Biochemist: Which surface of the target does this nanobody cover?

Structural biologist: A helical face of small ribosomal subunit protein bS20, where lysines and polar side chains surround a hydrophobic patch. Every structure and outcome here is a prediction, with no affinity measurement behind it.

Biochemist: The target is: MKGNANIKSAIKRVKTNEKRRIQNASVKSALRTAIKQFEAKVENNDAEAAKAAFVEATKKLDKAANKGLIHKNAASRQKSRLAKKLNGLSA

The starting nanobody is: QWQLVESGGGLVQAGGSLRLSCTASGFTDSILLMGWYRQTAGNEREWVAFIFSSGFTDYADSVKGRFTISRDNAKNTVYLQMNSLKPEDTAVYYCAALGRDHRPFSWGQGTPVTVSS

Predicted structure:
């Protein structure tokens, strides 16, 4: 009885870990893209688009921190960096 | 319309403490962050601290360990506890807020802080 249950549990754990790894890579990629899009809008001096991109980038930073993919302090520093850049655009 | 009302500025001796307050009133749905900037004569506003709706905080290196930002979410109020004040902290301190709506960064009128040696 023990052997079959252990094998099934081990197989489920491998599938769960692979799904989590793929999801984590997707979260990190979407975060990197969101930050690049924000920085592009700031570089183009497009305050309205930069604010929309800021909202998306900070949402993804929070998501990554909540998943443990980045430390909360690192997420805070990144959000502050983006907010300072957003504030640097003329109102 | 948003209003940001600052208080707590004044004159203090070096090594002393002040606590600044800033309350956002009026239009208050979906504040993303609140924080503080400061400005000395002839210079651009300098970032001091942010607190995000998530509760995350961050500080300029020049104030880390001396200043603490905190928030009362029920009142849309942010506080800046300033300890171990130095003459170089002398500035006009501005509250800043950013909401999810289409408005840009909102600013208070500023509260002057003077730290004498």
């Amino acid at each position: 009885m023990k052997g079959n249950a252990n094998i099934k549990s081990a197989i489920k754990r491998v599938k769960t870990n692979e799904k989590r790894r793929i999801q984590n890579a997707s979260v990190k990629s979407a975060l990197r893209t969101a930050i690049k899009q924000f920085e592009a809008k700031v570089e183009n001096n497009d305050a309205e688009a930069a604010k929309a991109a800021f909202v998306e980038a900070t949402k993804k930073l929070d998501k990554a921190a909540n998943k443990g993919l980045i430390h909360k302090n690192a997420a805070s520093r990144q959000k502050s960096r983006l907010a300072k850049k957003l504030n640097g655009l003329s109102a | 319309q948003w209003q940001l009302v600052e208080s707590g500025g004044g004159l203090v001796q070096a090594g002393g403490s002040l606590r600044l307050s800033c309350t956002a009133s009026g239009f208050t749905d979906s504040i993303l962050l609140m924080g503080w900037y400061r400005q000395t004569a002839g210079n651009e506003r300098e970032w001091v601290a942010f607190i995000f709706s998530s509760g995350f905080t961050d500080y300029a290196d020049s104030v880390k360990g001396r200043f603490t930002i905190s928030r009362d979410n029920a009142k849309n109020t942010v506080y800046l506890q300033m300890n171990s004040l130095k003459p170089e902290d002398t500035a006009v301190y501005y509250c800043a807020a950013l909401g999810r709506d289409h408005r840009p960064f909102s600013w208070g009128q500023g509260t002057p802080v003077t730290v004498s040696s």

Numbering runs sequentially along each chain, without an antibody scheme. The first step makes H102P and R103G in the binder's CDR3. His102 grazes target Glu48 and Lys51, and Arg103 has a backbone hydrogen bond to that lysine. Does the variant retain less predicted affinity than the start?

Structural biologist: No, it is predicted to hold more, and becomes the incumbent, the design to beat. Pro102 still only grazes the target, but the Gly103 backbone bonds to both Glu48 and Lys51. Proline may steady a turn that glycine completes, though neither earns the credit alone.

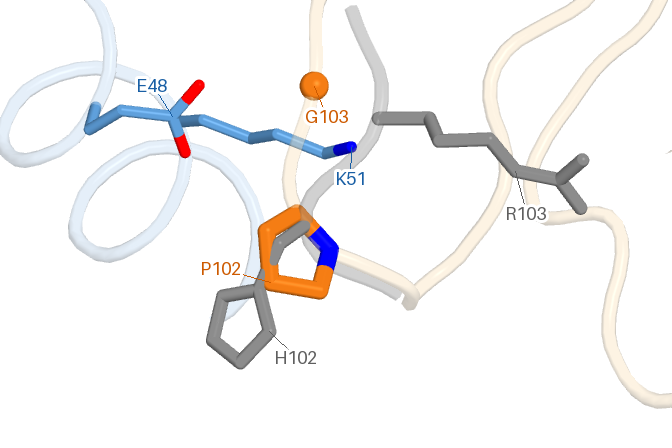
H102P and R103G beside target Glu48 and Lys51, with old side chains gray, new ones orange and target residues blue. In every panel, a dashed line is a polar contact in that particular model; the discussion ignores those that don't recur across predictions.

Biochemist: Next come P102R and F105L in CDR3. Pro102 makes little contact, while Phe105 rests against target Ala83, Leu86 and Asn87. Do they hurt predicted binding?

Structural biologist: Yes, badly. No reliable pose emerges, so the new contacts are unknown. The loop may lose both stiffness and hydrophobic support.

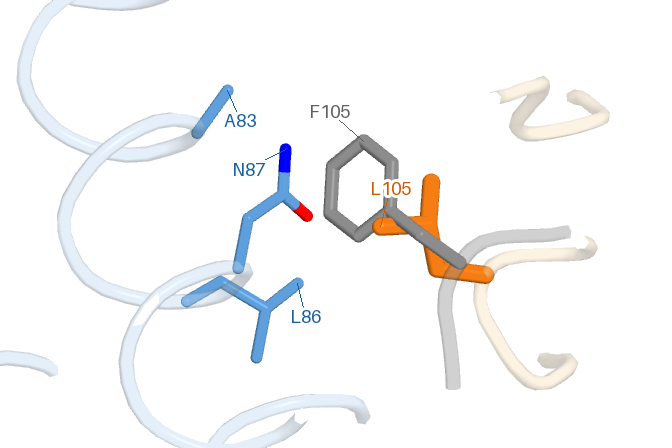
F105L with target Ala83, Leu86 and Asn87.

Biochemist: In the incumbent's CDR2, Phe56 lies against target Lys72. Does F56S improve or worsen modelled binding?

Structural biologist: It improves it greatly, and the swap joins the incumbent. Ser56 hydrogen-bonds to target Lys79, and Leu32 in CDR1 gains contact with target Val55. A small hydroxyl probably suits this charged edge better than a ring, and may let the binder settle differently.

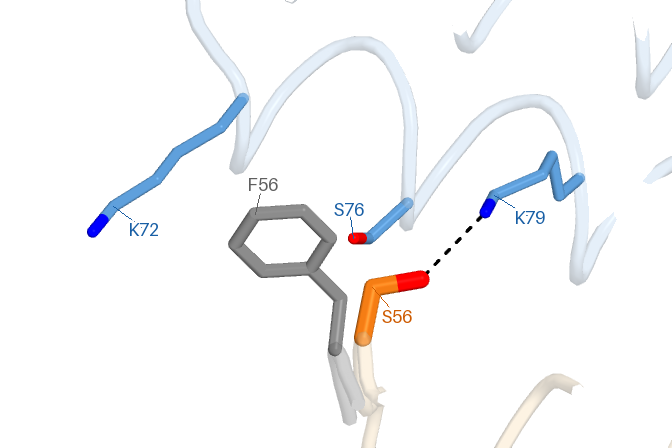
F56S with target Lys72, Ser76 and Lys79.

Biochemist: Now L98Y and G103R in CDR3. Leu98 nestles against target Lys51, Phe54 and Leu86, and Gly103 bonds to Glu48 and Lys51. How does this variant fare?

Structural biologist: Far worse in the prediction, with no dependable placement. Tyrosine may crowd the patch while arginine restricts the turn.

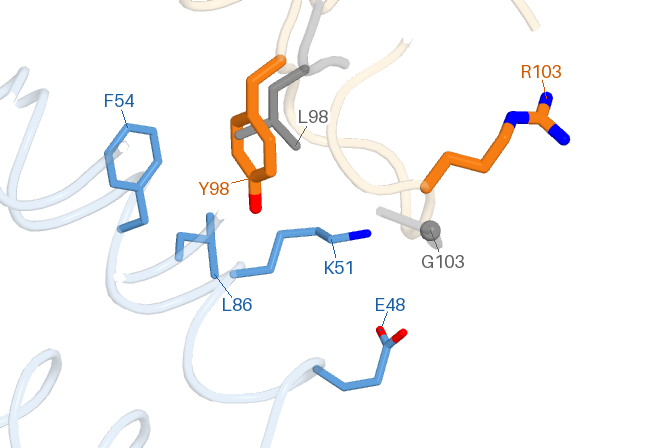
L98Y and G103R with target Glu48, Lys51, Phe54 and Leu86.

Biochemist: P102H and F105N replace the lightly touching proline and the ring on target Ala83, Leu86 and Asn87. Is predicted binding lower or higher?

Structural biologist: Much lower. Asn105 merely brushes target Ser90. His102 gains a backbone bond to target Lys51, but binder Asp101 and Gly103 lose theirs. A short polar side chain probably cannot replace the ring's packing, though either swap could contribute.

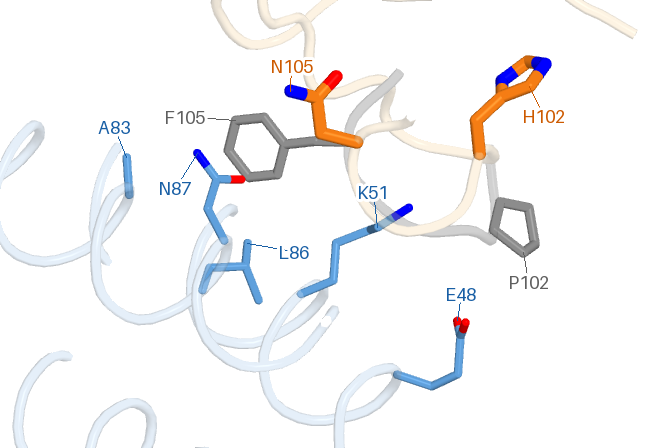
P102H and F105N with target Glu48, Lys51, Ala83, Leu86 and Asn87.

Biochemist: The next step pairs L98Y with R100Y. Leu98 sits on the hydrophobic patch, and Arg100 skims target Lys51 and Val55. Does the variant retain less computed affinity than the incumbent?

Structural biologist: Yes, far less. Tyr98 keeps leucine's partners and Tyr100 leans on Val55, while binder Leu32 and Phe52 pick up target Phe54 and Ala83, respectively. However, binder Gly99 and Gly103 lose their backbone bonds, suggesting that extra packing cannot repay a displaced loop.

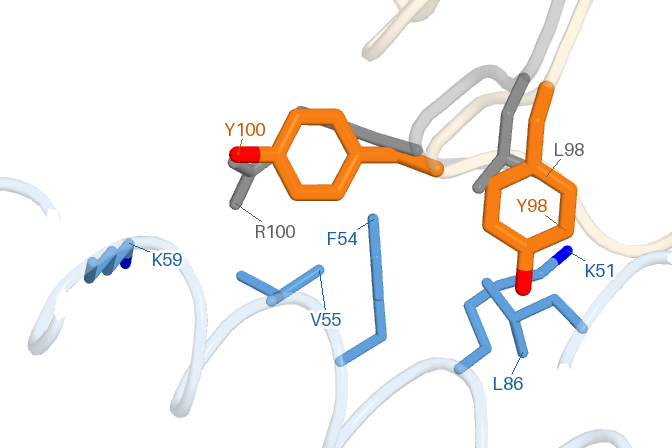
L98Y and R100Y with target Lys51, Phe54, Val55 and Leu86.

Biochemist: In CDR2, Phe50 covers target Ser80, Ala83 and Lys84, and Ser56 bonds to Lys79. Do F50D and S56K hurt predicted binding?

Structural biologist: Yes, severely, leaving no trustworthy pose. Aspartate may bury a charge where the ring was, and lysine may be repelled by the target's lysines. The effects cannot be separated.

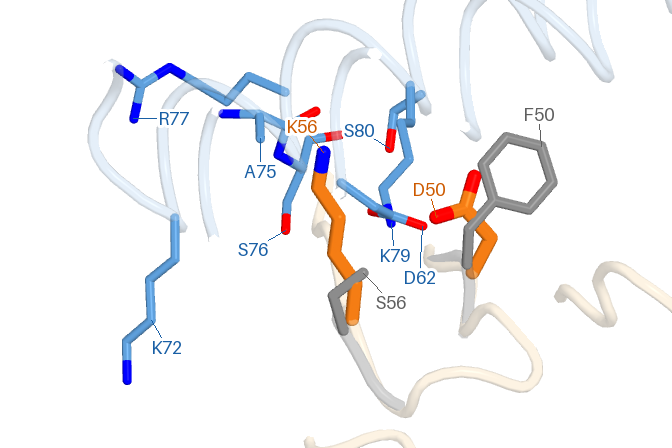
F50D and S56K laid onto the incumbent's pose, with target Lys72, Ser76, Lys79 and Ser80.

Biochemist: Back in CDR3, Asp101 has a backbone bond to target Lys51, and Pro102 skims Glu48 and Lys51. Do D101L and P102T improve or worsen expected binding?

Structural biologist: They worsen it. Thr102 takes up a backbone bond to Lys51, which Leu101 hardly reaches. Binder Leu98 loses target Leu86, and Gly103 loses its bond to Glu48. The original pair probably helps by shaping the loop.

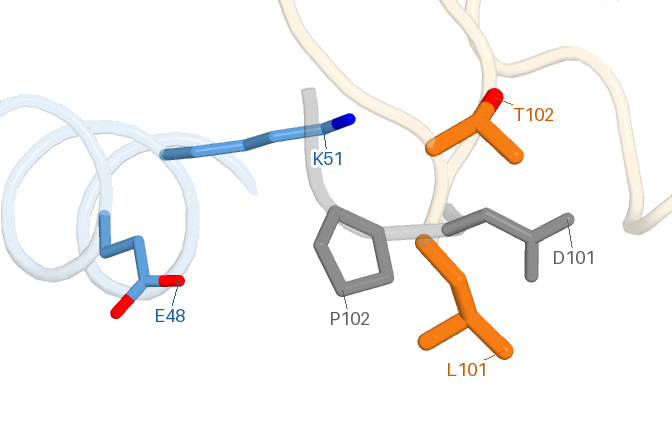
D101L and P102T with target Glu48 and Lys51.

Biochemist: G103W alone replaces the glycine whose backbone bonds to target Glu48 and Lys51. How does it fare against the incumbent?

Structural biologist: It is predicted to fare worse. Those bonds disappear, and tryptophan only brushes Glu48, Lys51 and Ser90 on the target. A close backbone approach seems to depend on glycine's small size or flexibility.

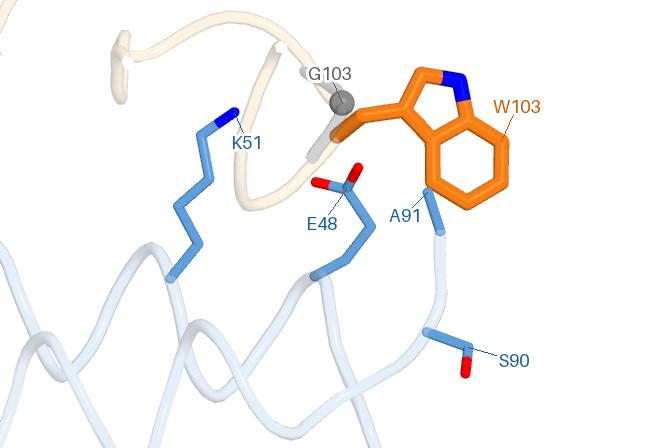
G103W with target Glu48, Lys51 and Ser90.

Biochemist: Binder Gly99 also has a backbone bond to target Lys51. Is modelled binding lower or higher after G99E?

Structural biologist: Lower. Glu99 keeps that bond but gains no salt bridge, and binder Gly103 lets go of target Glu48. An added side chain may shift the loop, so negative charge is no automatic benefit against a basic target.

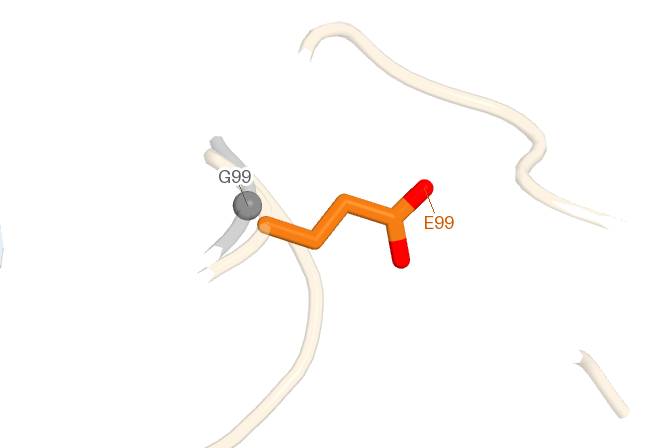
G99E, with no target residue close enough to be drawn.

Biochemist: Next are F52L and S54N in CDR2. Phe52 lies over target Lys79 and Ser80, and Ser54 hydrogen-bonds to Lys79. Does the variant retain less predicted affinity?

Structural biologist: Yes, much less, and its placement is uncertain. Both the packing and the hydrogen bonding around that lysine could be disturbed.

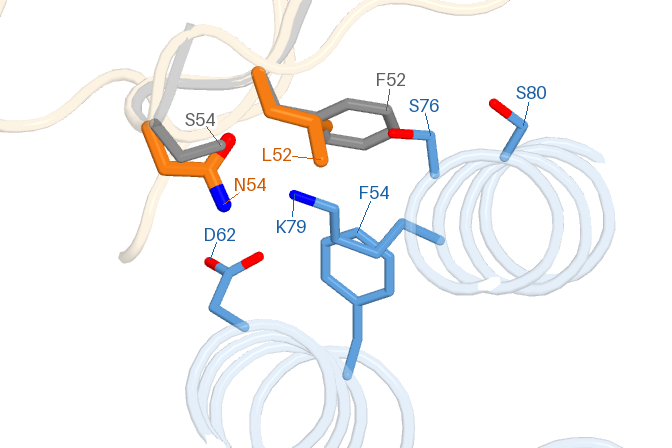
F52L and S54N laid onto the incumbent's pose, with target Asp62, Lys79 and Ser80.

Biochemist: F50W and F52L change the neighbouring binder rings that span target Lys79, Ser80, Ala83 and Lys84. Do they hurt computed binding?

Structural biologist: Yes, heavily, with no pose firm enough to read. Enlarging one side chain and shrinking the other may spoil their fit along the helix.

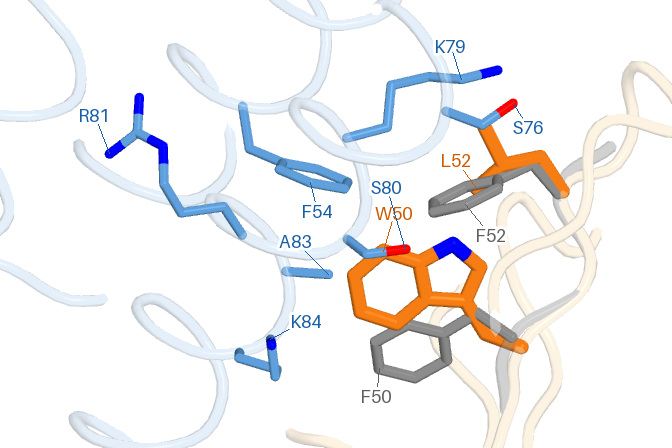
F50W and F52L laid onto the incumbent's pose, with target Lys79, Ser80, Ala83 and Lys84.

Biochemist: Does F52L by itself, replacing the ring over target Lys79 and Ser80, improve or worsen predicted binding?

Structural biologist: It worsens it sharply, again without a reliable pose. This swap alone could account for the two preceding losses. A flat ring probably covers lysine's hydrocarbon stem better than branched leucine does.

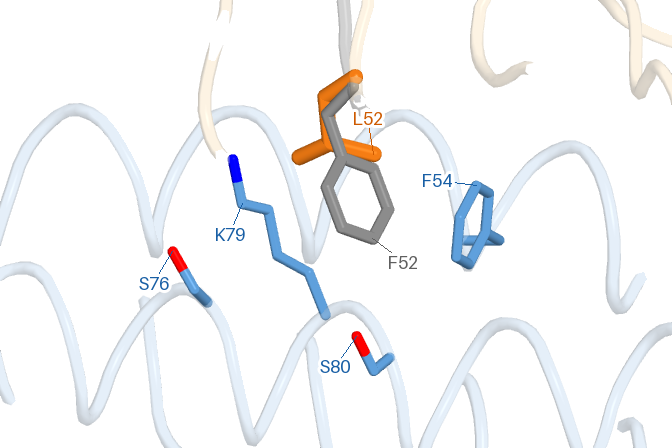
F52L laid onto the incumbent's pose, with target Phe54, Ser76, Lys79 and Ser80.

Biochemist: F52L with F105L replaces that ring and the one on target Ala83, Leu86 and Asn87. How does the pair fare?

Structural biologist: Far worse by prediction, with no convincing arrangement. Since F52L is so damaging alone, this says little about binder position 105.

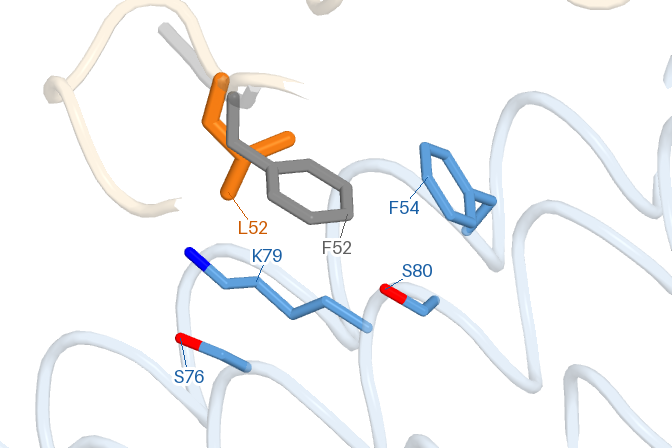
F52L from the paired variant laid onto the incumbent's pose, with target Lys79 and Ser80.

Biochemist: Then take F105L alone, at that same contact with target Ala83, Leu86 and Asn87. Is expected binding lower or higher?

Structural biologist: Much lower. Leu105 keeps Asn87 but loses Ala83 and Leu86. Being hydrophobic is apparently insufficient without the ring's reach and breadth.

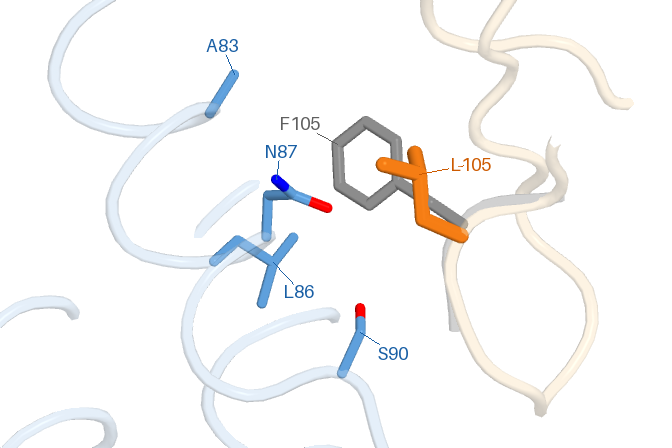
F105L with target Ala83, Leu86, Asn87 and Ser90.

Biochemist: F52W puts a larger ring where binder Phe52 meets target Lys79 and Ser80. Does it retain less predicted affinity than the incumbent?

Structural biologist: Yes, far less, and there are no dependable contacts to explain why. With leucine also failing, I infer that the site needs phenylalanine's particular size and shape.

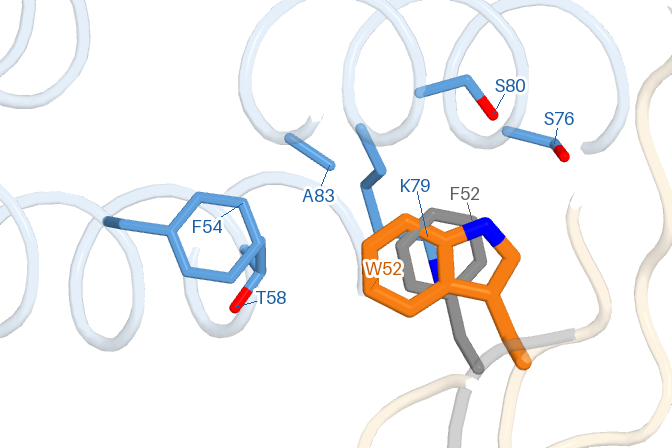
F52W laid onto the incumbent's pose, with target Phe54, Lys79, Ser80 and Ala83.

Biochemist: Which design comes out best overall?

Structural biologist: The one carrying F56S, H102P and R103G, predicted to bind far better than the start: QWQLVESGGGLVQAGGSLRLSCTASGFTDSILLMGWYRQTAGNEREWVAFIFSSGSTDYADSVKGRFTISRDNAKNTVYLQMNSLKPEDTAVYYCAALGRDPGPFSWGQGTPVTVSS

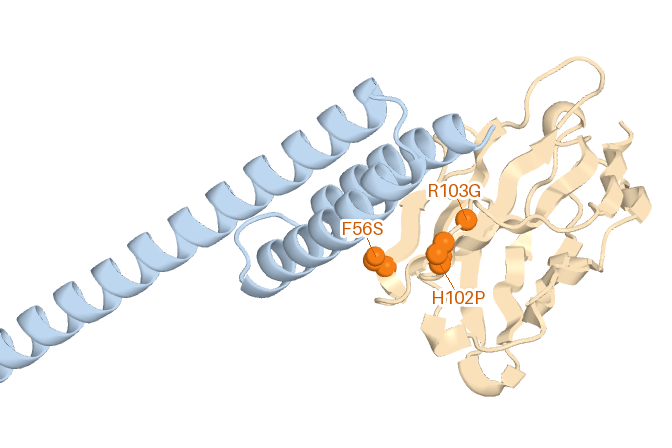
The whole final complex, with the target pale blue, the binder pale orange and the F56S, H102P and R103G sites as orange spheres.

Biochemist: So what does this target want from a binder?

Structural biologist: The predictions favor phenylalanines at binder positions 52 and 105, set along the target helix from Lys79 to Asn87. Binder Phe50 and Leu98 also look worth keeping, though they change only in paired swaps. Binder Leu32 and Leu33 cover target Val55 and Phe54, while Tyr37, Trp47, Asp58 and Trp107 add contacts that no swap tests.

Around that core, the predictions favor small polar side chains, with binder Ser54 and Ser56 meeting target Lys79. They also favor a CDR3 with Gly99, Pro102 and Gly103 that presents its backbone to target Glu48 and Lys51. They argue against resizing the core rings, putting bulk at binder position 56, or giving those glycines side chains.